Biochemist: Which surface does this minibinder cover on its target, a ricin B lectin domain-containing protein from Streptomyces?

Target: MNHKLKTLTTAATGAVALVVMSVTPSQADTAHIYKNRHTGLCLAGKDRTVSQYDCSLAGTSSPRTGWTTSVVDPRYGFAMIRHEATGLCLDTNGSSVYLSGCSDQDLGQVWTFGSDGAMSPVAFGTRLTGWNDGGVSVRPAGDVDVVNKQKWDAV

Starting binder: MSSSILERIMEAGVASGKPAYLVLSSAGMIFVSERPDGDDPDAEIVPVVEDNIDEALRRADAFAARR

A model of the two together, with the target as the first chain:
């Protein structure tokens, strides 16, 4: 609307507009549970360990299974995935998956999401994989006996 | 501003001395050290070397724009 001048407490107006519009935190930060399409278990963290956990006990506020996805490069759709209870980020060295202090300078903490359910560390080109024993690692695409071990639903 | 995250990923991959590829597909943008064998006919595979990182970034930008 127009600047109808009045006058209405003009002193406060500028600061509010900047804060509200400067960031799209809702787009950047989204709470999720990640369920493996094959095992039916949910991505979980404790201390620095990443594993799978019973989804009947899962929740975005649960100490094991609550994650927040934060967009760090909206042009390419890259994100970091933070474990809420620890404040640590999902990380990989190209085979193992664990939690580490969050840093967008750590390329193993940068993930992309495929429309097919893949969750992939961009720098390693592998896929987050849930195993029947409750383990989690990253493996090359298709390096599994059942492809749904490498597919996840964000709920 | 400094290099984008994707540029840093490509630079690190090239510095490793191994073959490097940017793969643009329905699975997203990923960086691999072995050439995919063509299991996705719609995937665009961009070999990455030090001399062509800018070109690879242009291909990534074009992919992002049509996604």

Structural biologist: It covers a largely nonpolar patch of strands and loops. The binder's first helix lays I5, L6 and I9 across target V72, Y76, F78, L107, V110, V122 and A123. Its second strand pairs with the target backbone at V122 and G125, and its second helix meets target R75 and Y76. All structures and binding changes here are computed predictions, not measurements.

Biochemist: What does G13A+I30V+V46Y do?

Structural biologist: Predicted affinity rises, making this the best design so far. Binder V30, in the second strand, rests against target G125 as isoleucine did, while positions 13 and 46 make no consistent contact. Elsewhere, binder S26 gains a hydrogen bond to target D116, and binder F31 gains packing against target V122. No single substitution can take the credit.

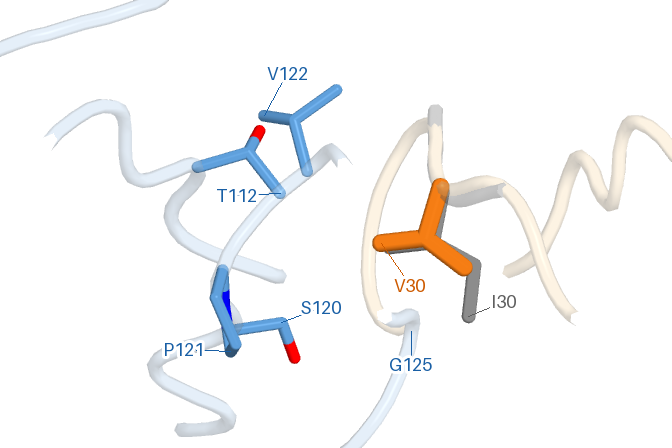
I30V, with the old side chain gray, the new one orange, and target T112, S120, P121, V122 and G125 blue. The close-ups each come from a single predicted structure, whose polar contacts are dashed; the text goes by what most predictions agree on, which may be fewer bonds.

Biochemist: With those three carried forward, what about A27K?

Structural biologist: It ranks far worse. Alanine in this binder loop only grazes the target. Lysine reaches target D116 but also brings its positive charge near target R127, and binder S26 loses hydrogen bonds to target S115 and D116. Repulsion and crowding may both contribute.

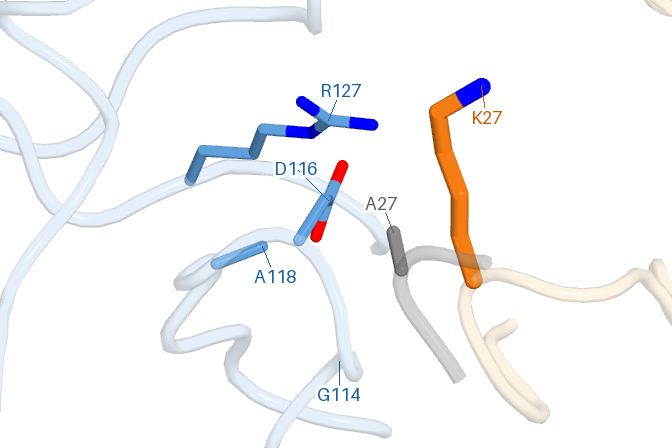
A27K beside target G114, D116, A118 and R127.

Biochemist: How does S26K+V30E+D61Y fare?

Structural biologist: It is a large predicted loss, and the binder cannot be placed reliably. The variant removes the serine that bonds to target D116, puts a charge where valine met target G125, and gives up binder D61's salt bridge to target R75. Any of these could matter.

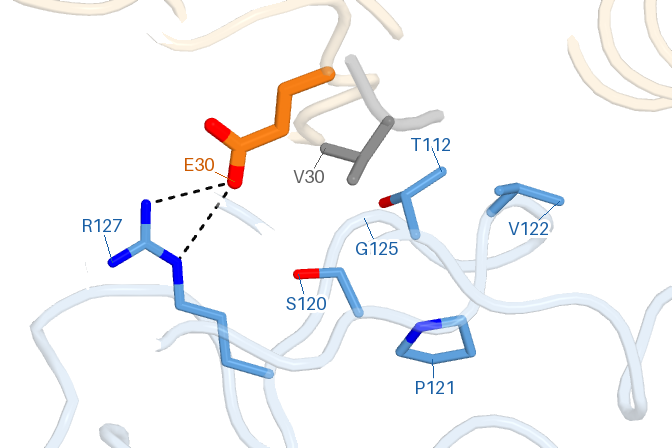
V30E near target T112, S120, V122, G125 and R127.

Biochemist: And L6Y, in the first helix?

Structural biologist: Predicted binding is sharply reduced. Leucine sits against the rings of target Y76 and F78. Tyrosine may be too bulky or too polar there, though the variant has no dependable pose to inspect.

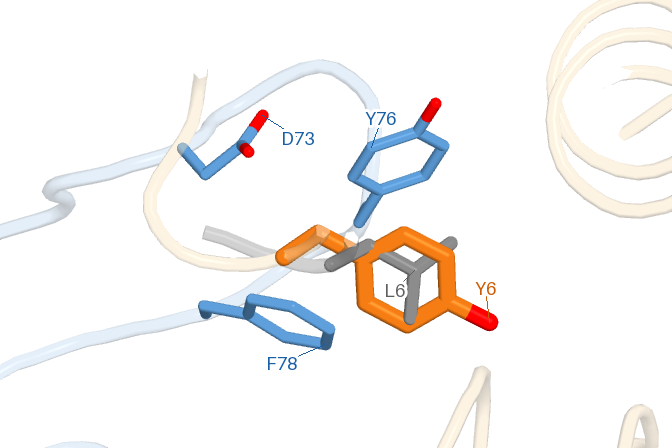
L6Y with target D73, Y76 and F78.

Biochemist: What happens with A60V, in the second helix?

Structural biologist: It is predicted to destabilize the complex substantially. Alanine just brushes target Y76, whereas valine presses against it. That added contact does not explain the loss, although a branched side chain may fit poorly, and valine favors helices less than alanine does.

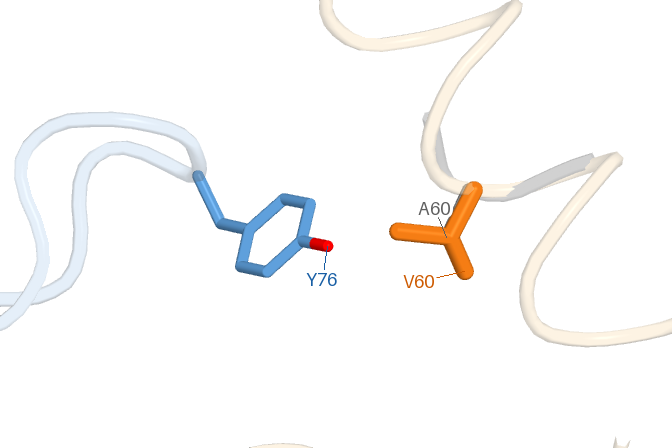
A60V next to target Y76.

Biochemist: What about L6D?

Structural biologist: Predicted affinity falls steeply, with no trustworthy placement of the binder. Aspartate is short and costly to bury, so it probably cannot replace leucine against target Y76 and F78.

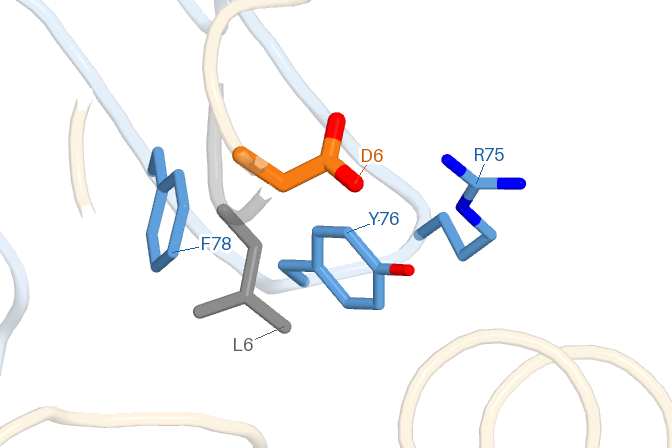
L6D with target R75, Y76 and F78.

Biochemist: And F31W, in the second strand?

Structural biologist: The variant ranks much worse, and its binding geometry is uncertain. Binder F31 lies against target V122 and A123 while its backbone bonds to target V122 and G125. The larger indole may not fit without disturbing that pairing.

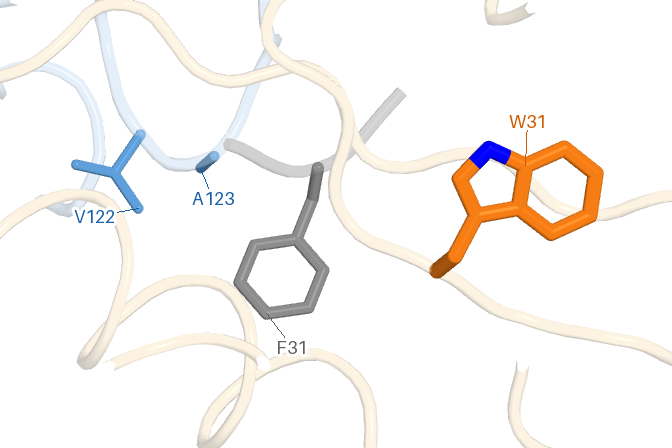
F31W laid onto the earlier design's pose, beside target V122 and A123.

Biochemist: What comes of A27R+D40P+D61E?

Structural biologist: A large predicted loss. Binder R27 only skims target S115, and neighboring S26 loses bonds to target S115 and D116. Binder E61 keeps the salt bridge to target R75 but loses aspartate's hydrogen bond and packing with target Y76. Loop position 40 has no lasting contact either way. The three effects cannot be separated.

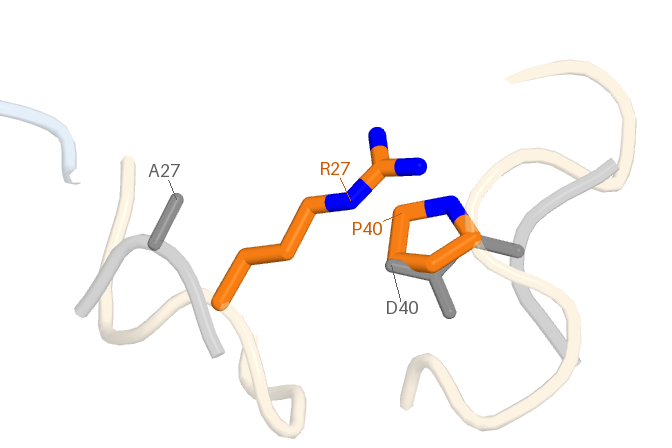
A27R and D40P, with the old binder laid onto the new pose.

Biochemist: How does L6Q compare?

Structural biologist: Predicted binding is greatly reduced, again without a reliable pose. Glutamine is neutral, so charge alone cannot explain this position. Together with tyrosine and aspartate, it suggests that target Y76 and F78 favor a nonpolar partner of leucine's size.

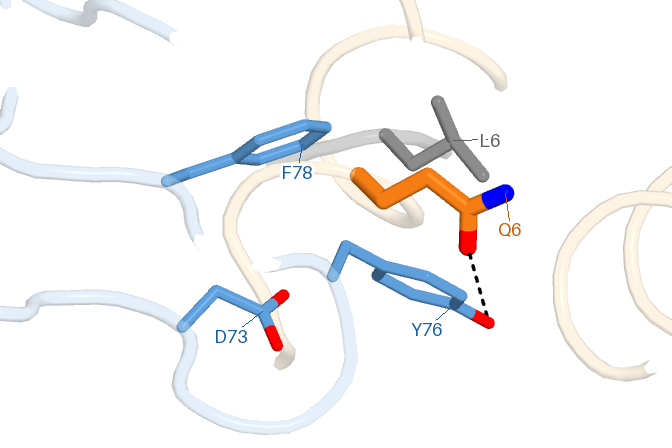
L6Q with target D73, Y76 and F78.

Biochemist: And A27Y+F31Y+A60I?

Structural biologist: It ranks far worse, with no clear docking arrangement. All three side chains grow, at sites that faced target D116, V122 and Y76, respectively. Crowding is plausible, but I cannot assign it to one substitution.

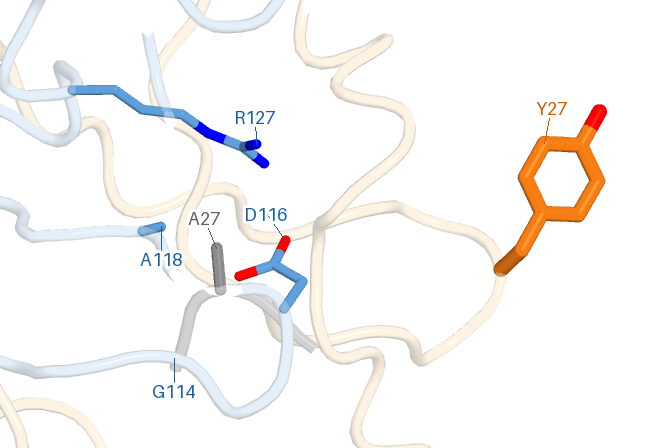
A27Y laid onto the earlier design's pose, near target G114, D116, A118 and R127.

Biochemist: What does A15G do in the first helix?

Structural biologist: It brings a large predicted gain and becomes the best design so far. Neither residue makes a steady contact with the target, yet the pose shifts. Binder A27 takes over from S26 in bonding to target S115, and also meets target G114. In this pose binder M29 lies on target T112, F113, G114 and A118, binder V30 faces target Y76 and F78, and binder V32 provides the strand pairing. Glycine may let the fold settle differently, but the contacts do not show how.

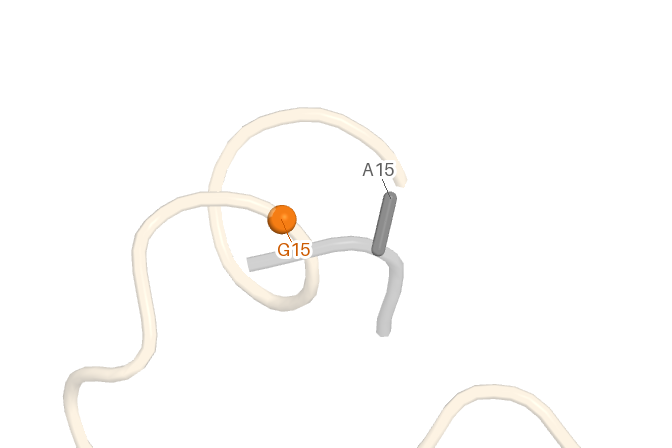
A15G, with no target residue close enough to be drawn.

Biochemist: Keeping G15, what about M1K?

Structural biologist: Predicted affinity falls sharply. Neither terminal residue holds on to the target, but the pose moves, and backbone bonding to target S115 passes from binder A27 back to S26. Why this substitution moves it is unclear.

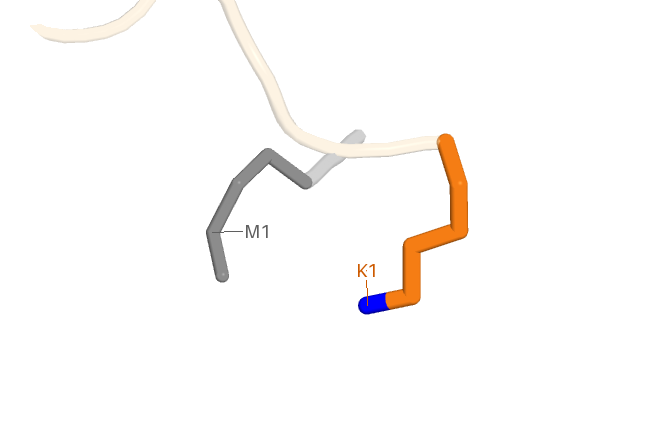
M1K, with the old binder laid onto the new pose.

Biochemist: And A27S?

Structural biologist: Predicted binding is essentially unchanged, so alanine stays. Serine keeps the packing against target G114 and D116 and the backbone bonds to target S115. Since those bonds use the binder's main chain, either small residue seems to serve.

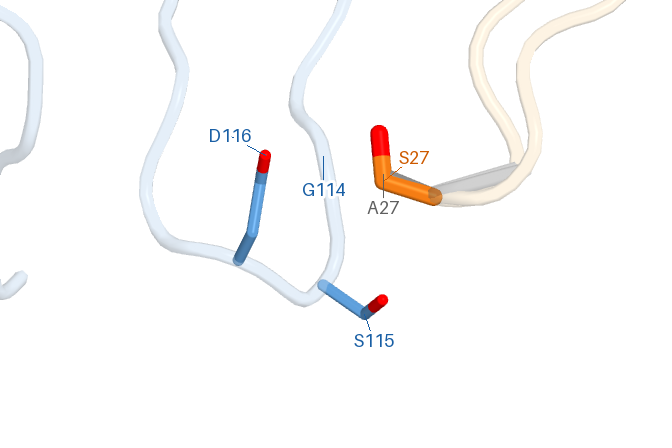
A27S beside target G114, S115 and D116.

Biochemist: How does S33A fare, in the second strand?

Structural biologist: It is predicted to destabilize the complex strongly. Serine's glancing contact with target F124 and G125 disappears and the pose shifts, with binder S26 again replacing A27 at target S115.

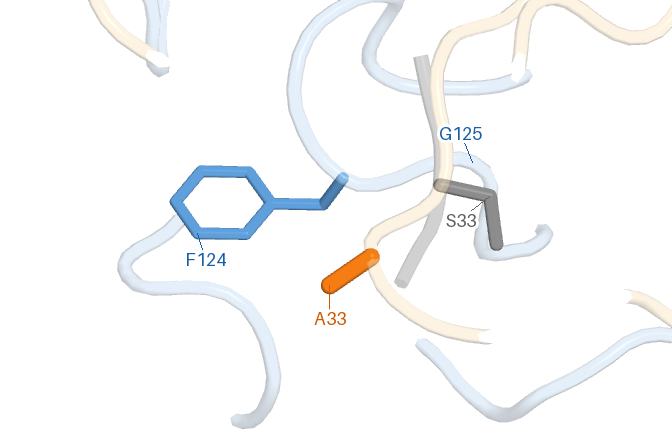
S33A near target F124 and G125.

Biochemist: And S33Q?

Structural biologist: It ranks about the same, and serine is retained. Glutamine leans on target G125, so there appears to be room for a longer side chain. Set beside alanine, this hints that polarity matters more than size here, although no hydrogen bond to the target accounts for it.

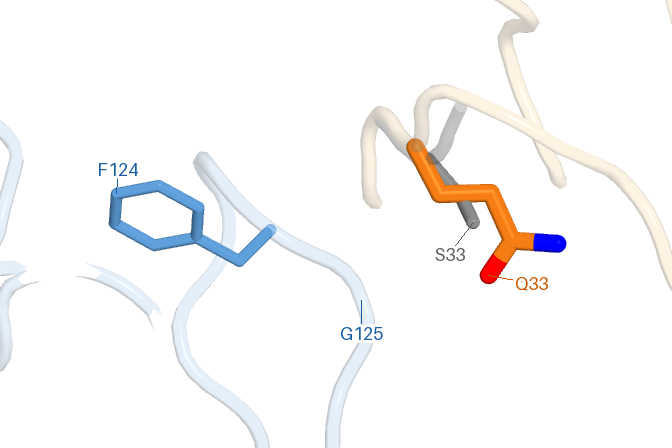
S33Q near target F124 and G125.

Biochemist: What about R8Y+I9M+M29K?

Structural biologist: Predicted binding is much reduced. Binder Y8 still touches target L107 but lacks arginine's hydrogen bond to target Q105, while binder M9 adds contact with target V110. Binder K29 keeps methionine's packing partners and bonds to target S120, but sits near the like charge of target R127. Binder V32 also loses its backbone bond to target G125. Repulsion may contribute, though this variant does not isolate it.

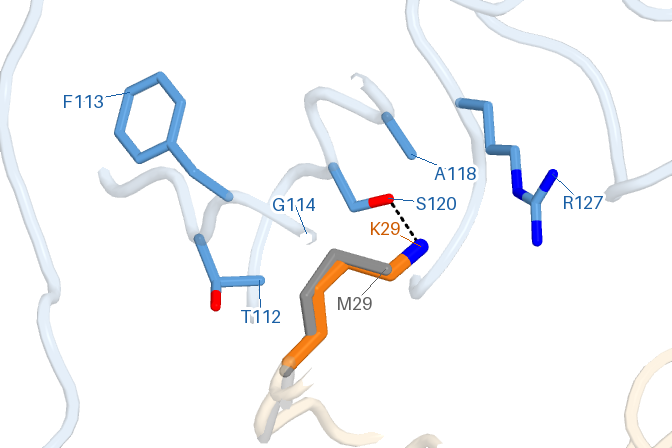
M29K among target T112, F113, G114, A118, S120 and R127.

Biochemist: What happens with F31T+A60I+A64W?

Structural biologist: Predicted affinity drops a long way. Binder T31 still meets target V122 and G125, and binder I60 still meets target Y76. Binder W64 adds a hydrogen bond to the backbone of target R75, but binder R67 loses its own, and target Y76 loses packing from binder V30 and a hydrogen bond from binder D61. Extra bulk on the second helix may disrupt this cluster, and losing the phenyl ring could also count.

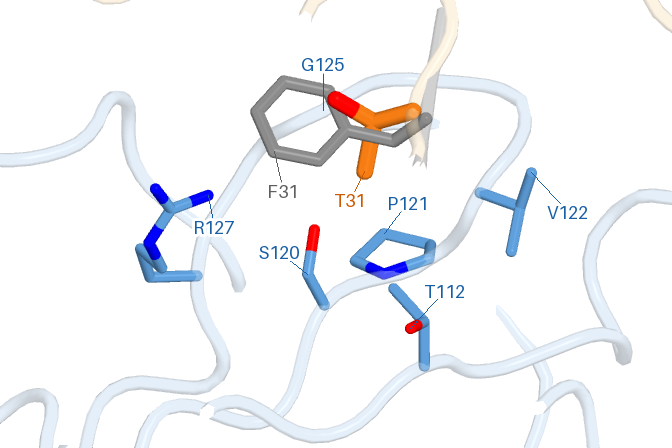
F31T near target T112, S120, V122, G125 and R127.

Biochemist: And A12I, in the first helix?

Structural biologist: It ranks far worse, leaving the binder's position in doubt. Alanine lies just within reach of target L107, so there may be too little space for isoleucine.

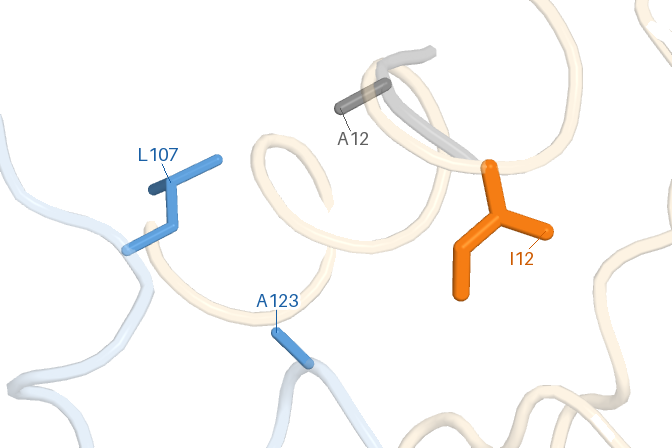
A12I laid onto the earlier design's pose, beside target L107 and A123.

Biochemist: Which design is best overall?

Structural biologist: The one carrying G13A+A15G+I30V+V46Y. It ranks far better than the start, and its interface is predicted with confidence.

Final binder: MSSSILERIMEAAVGSGKPAYLVLSSAGMVFVSERPDGDDPDAEIYPVVEDNIDEALRRADAFAARR

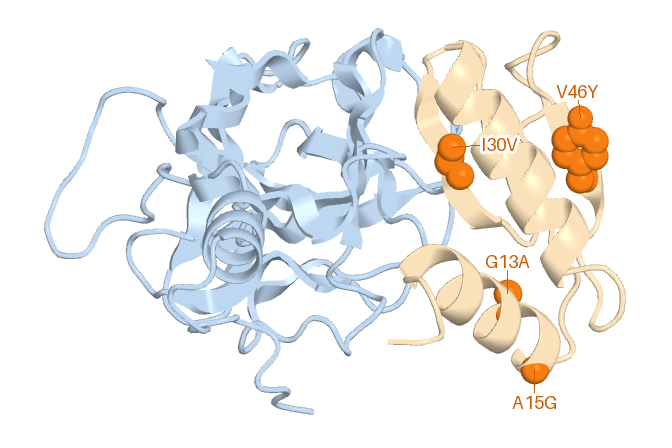
The final complex, with the target pale blue, the binder pale orange, and side chains that differ from the start as orange spheres.

Biochemist: So what does this target want from a binder?

Structural biologist: The predictions favor a nonpolar core, with binder I5, L6 and V30 around target F78 and binder I9 and F31 against target V122. Binder M29 offers an uncharged side chain near target A118, and the backbones of binder A27 and V32 bond to target loops. At the rim, binder R8 bonds to target Q105, binder D37 pairs with target R127, and binder D61 engages target R75 and Y76.

On the binder, they favor leucine at 6, phenylalanine at 31, alanine at 12 and 60, alanine or serine at 27, and serine or glutamine at 33. They disfavor polar replacements for L6, extra bulk at those alanines and, probably, positive charge near target R127. They also favor binder G15 and M1, which make no steady target contact yet influence the modelled pose.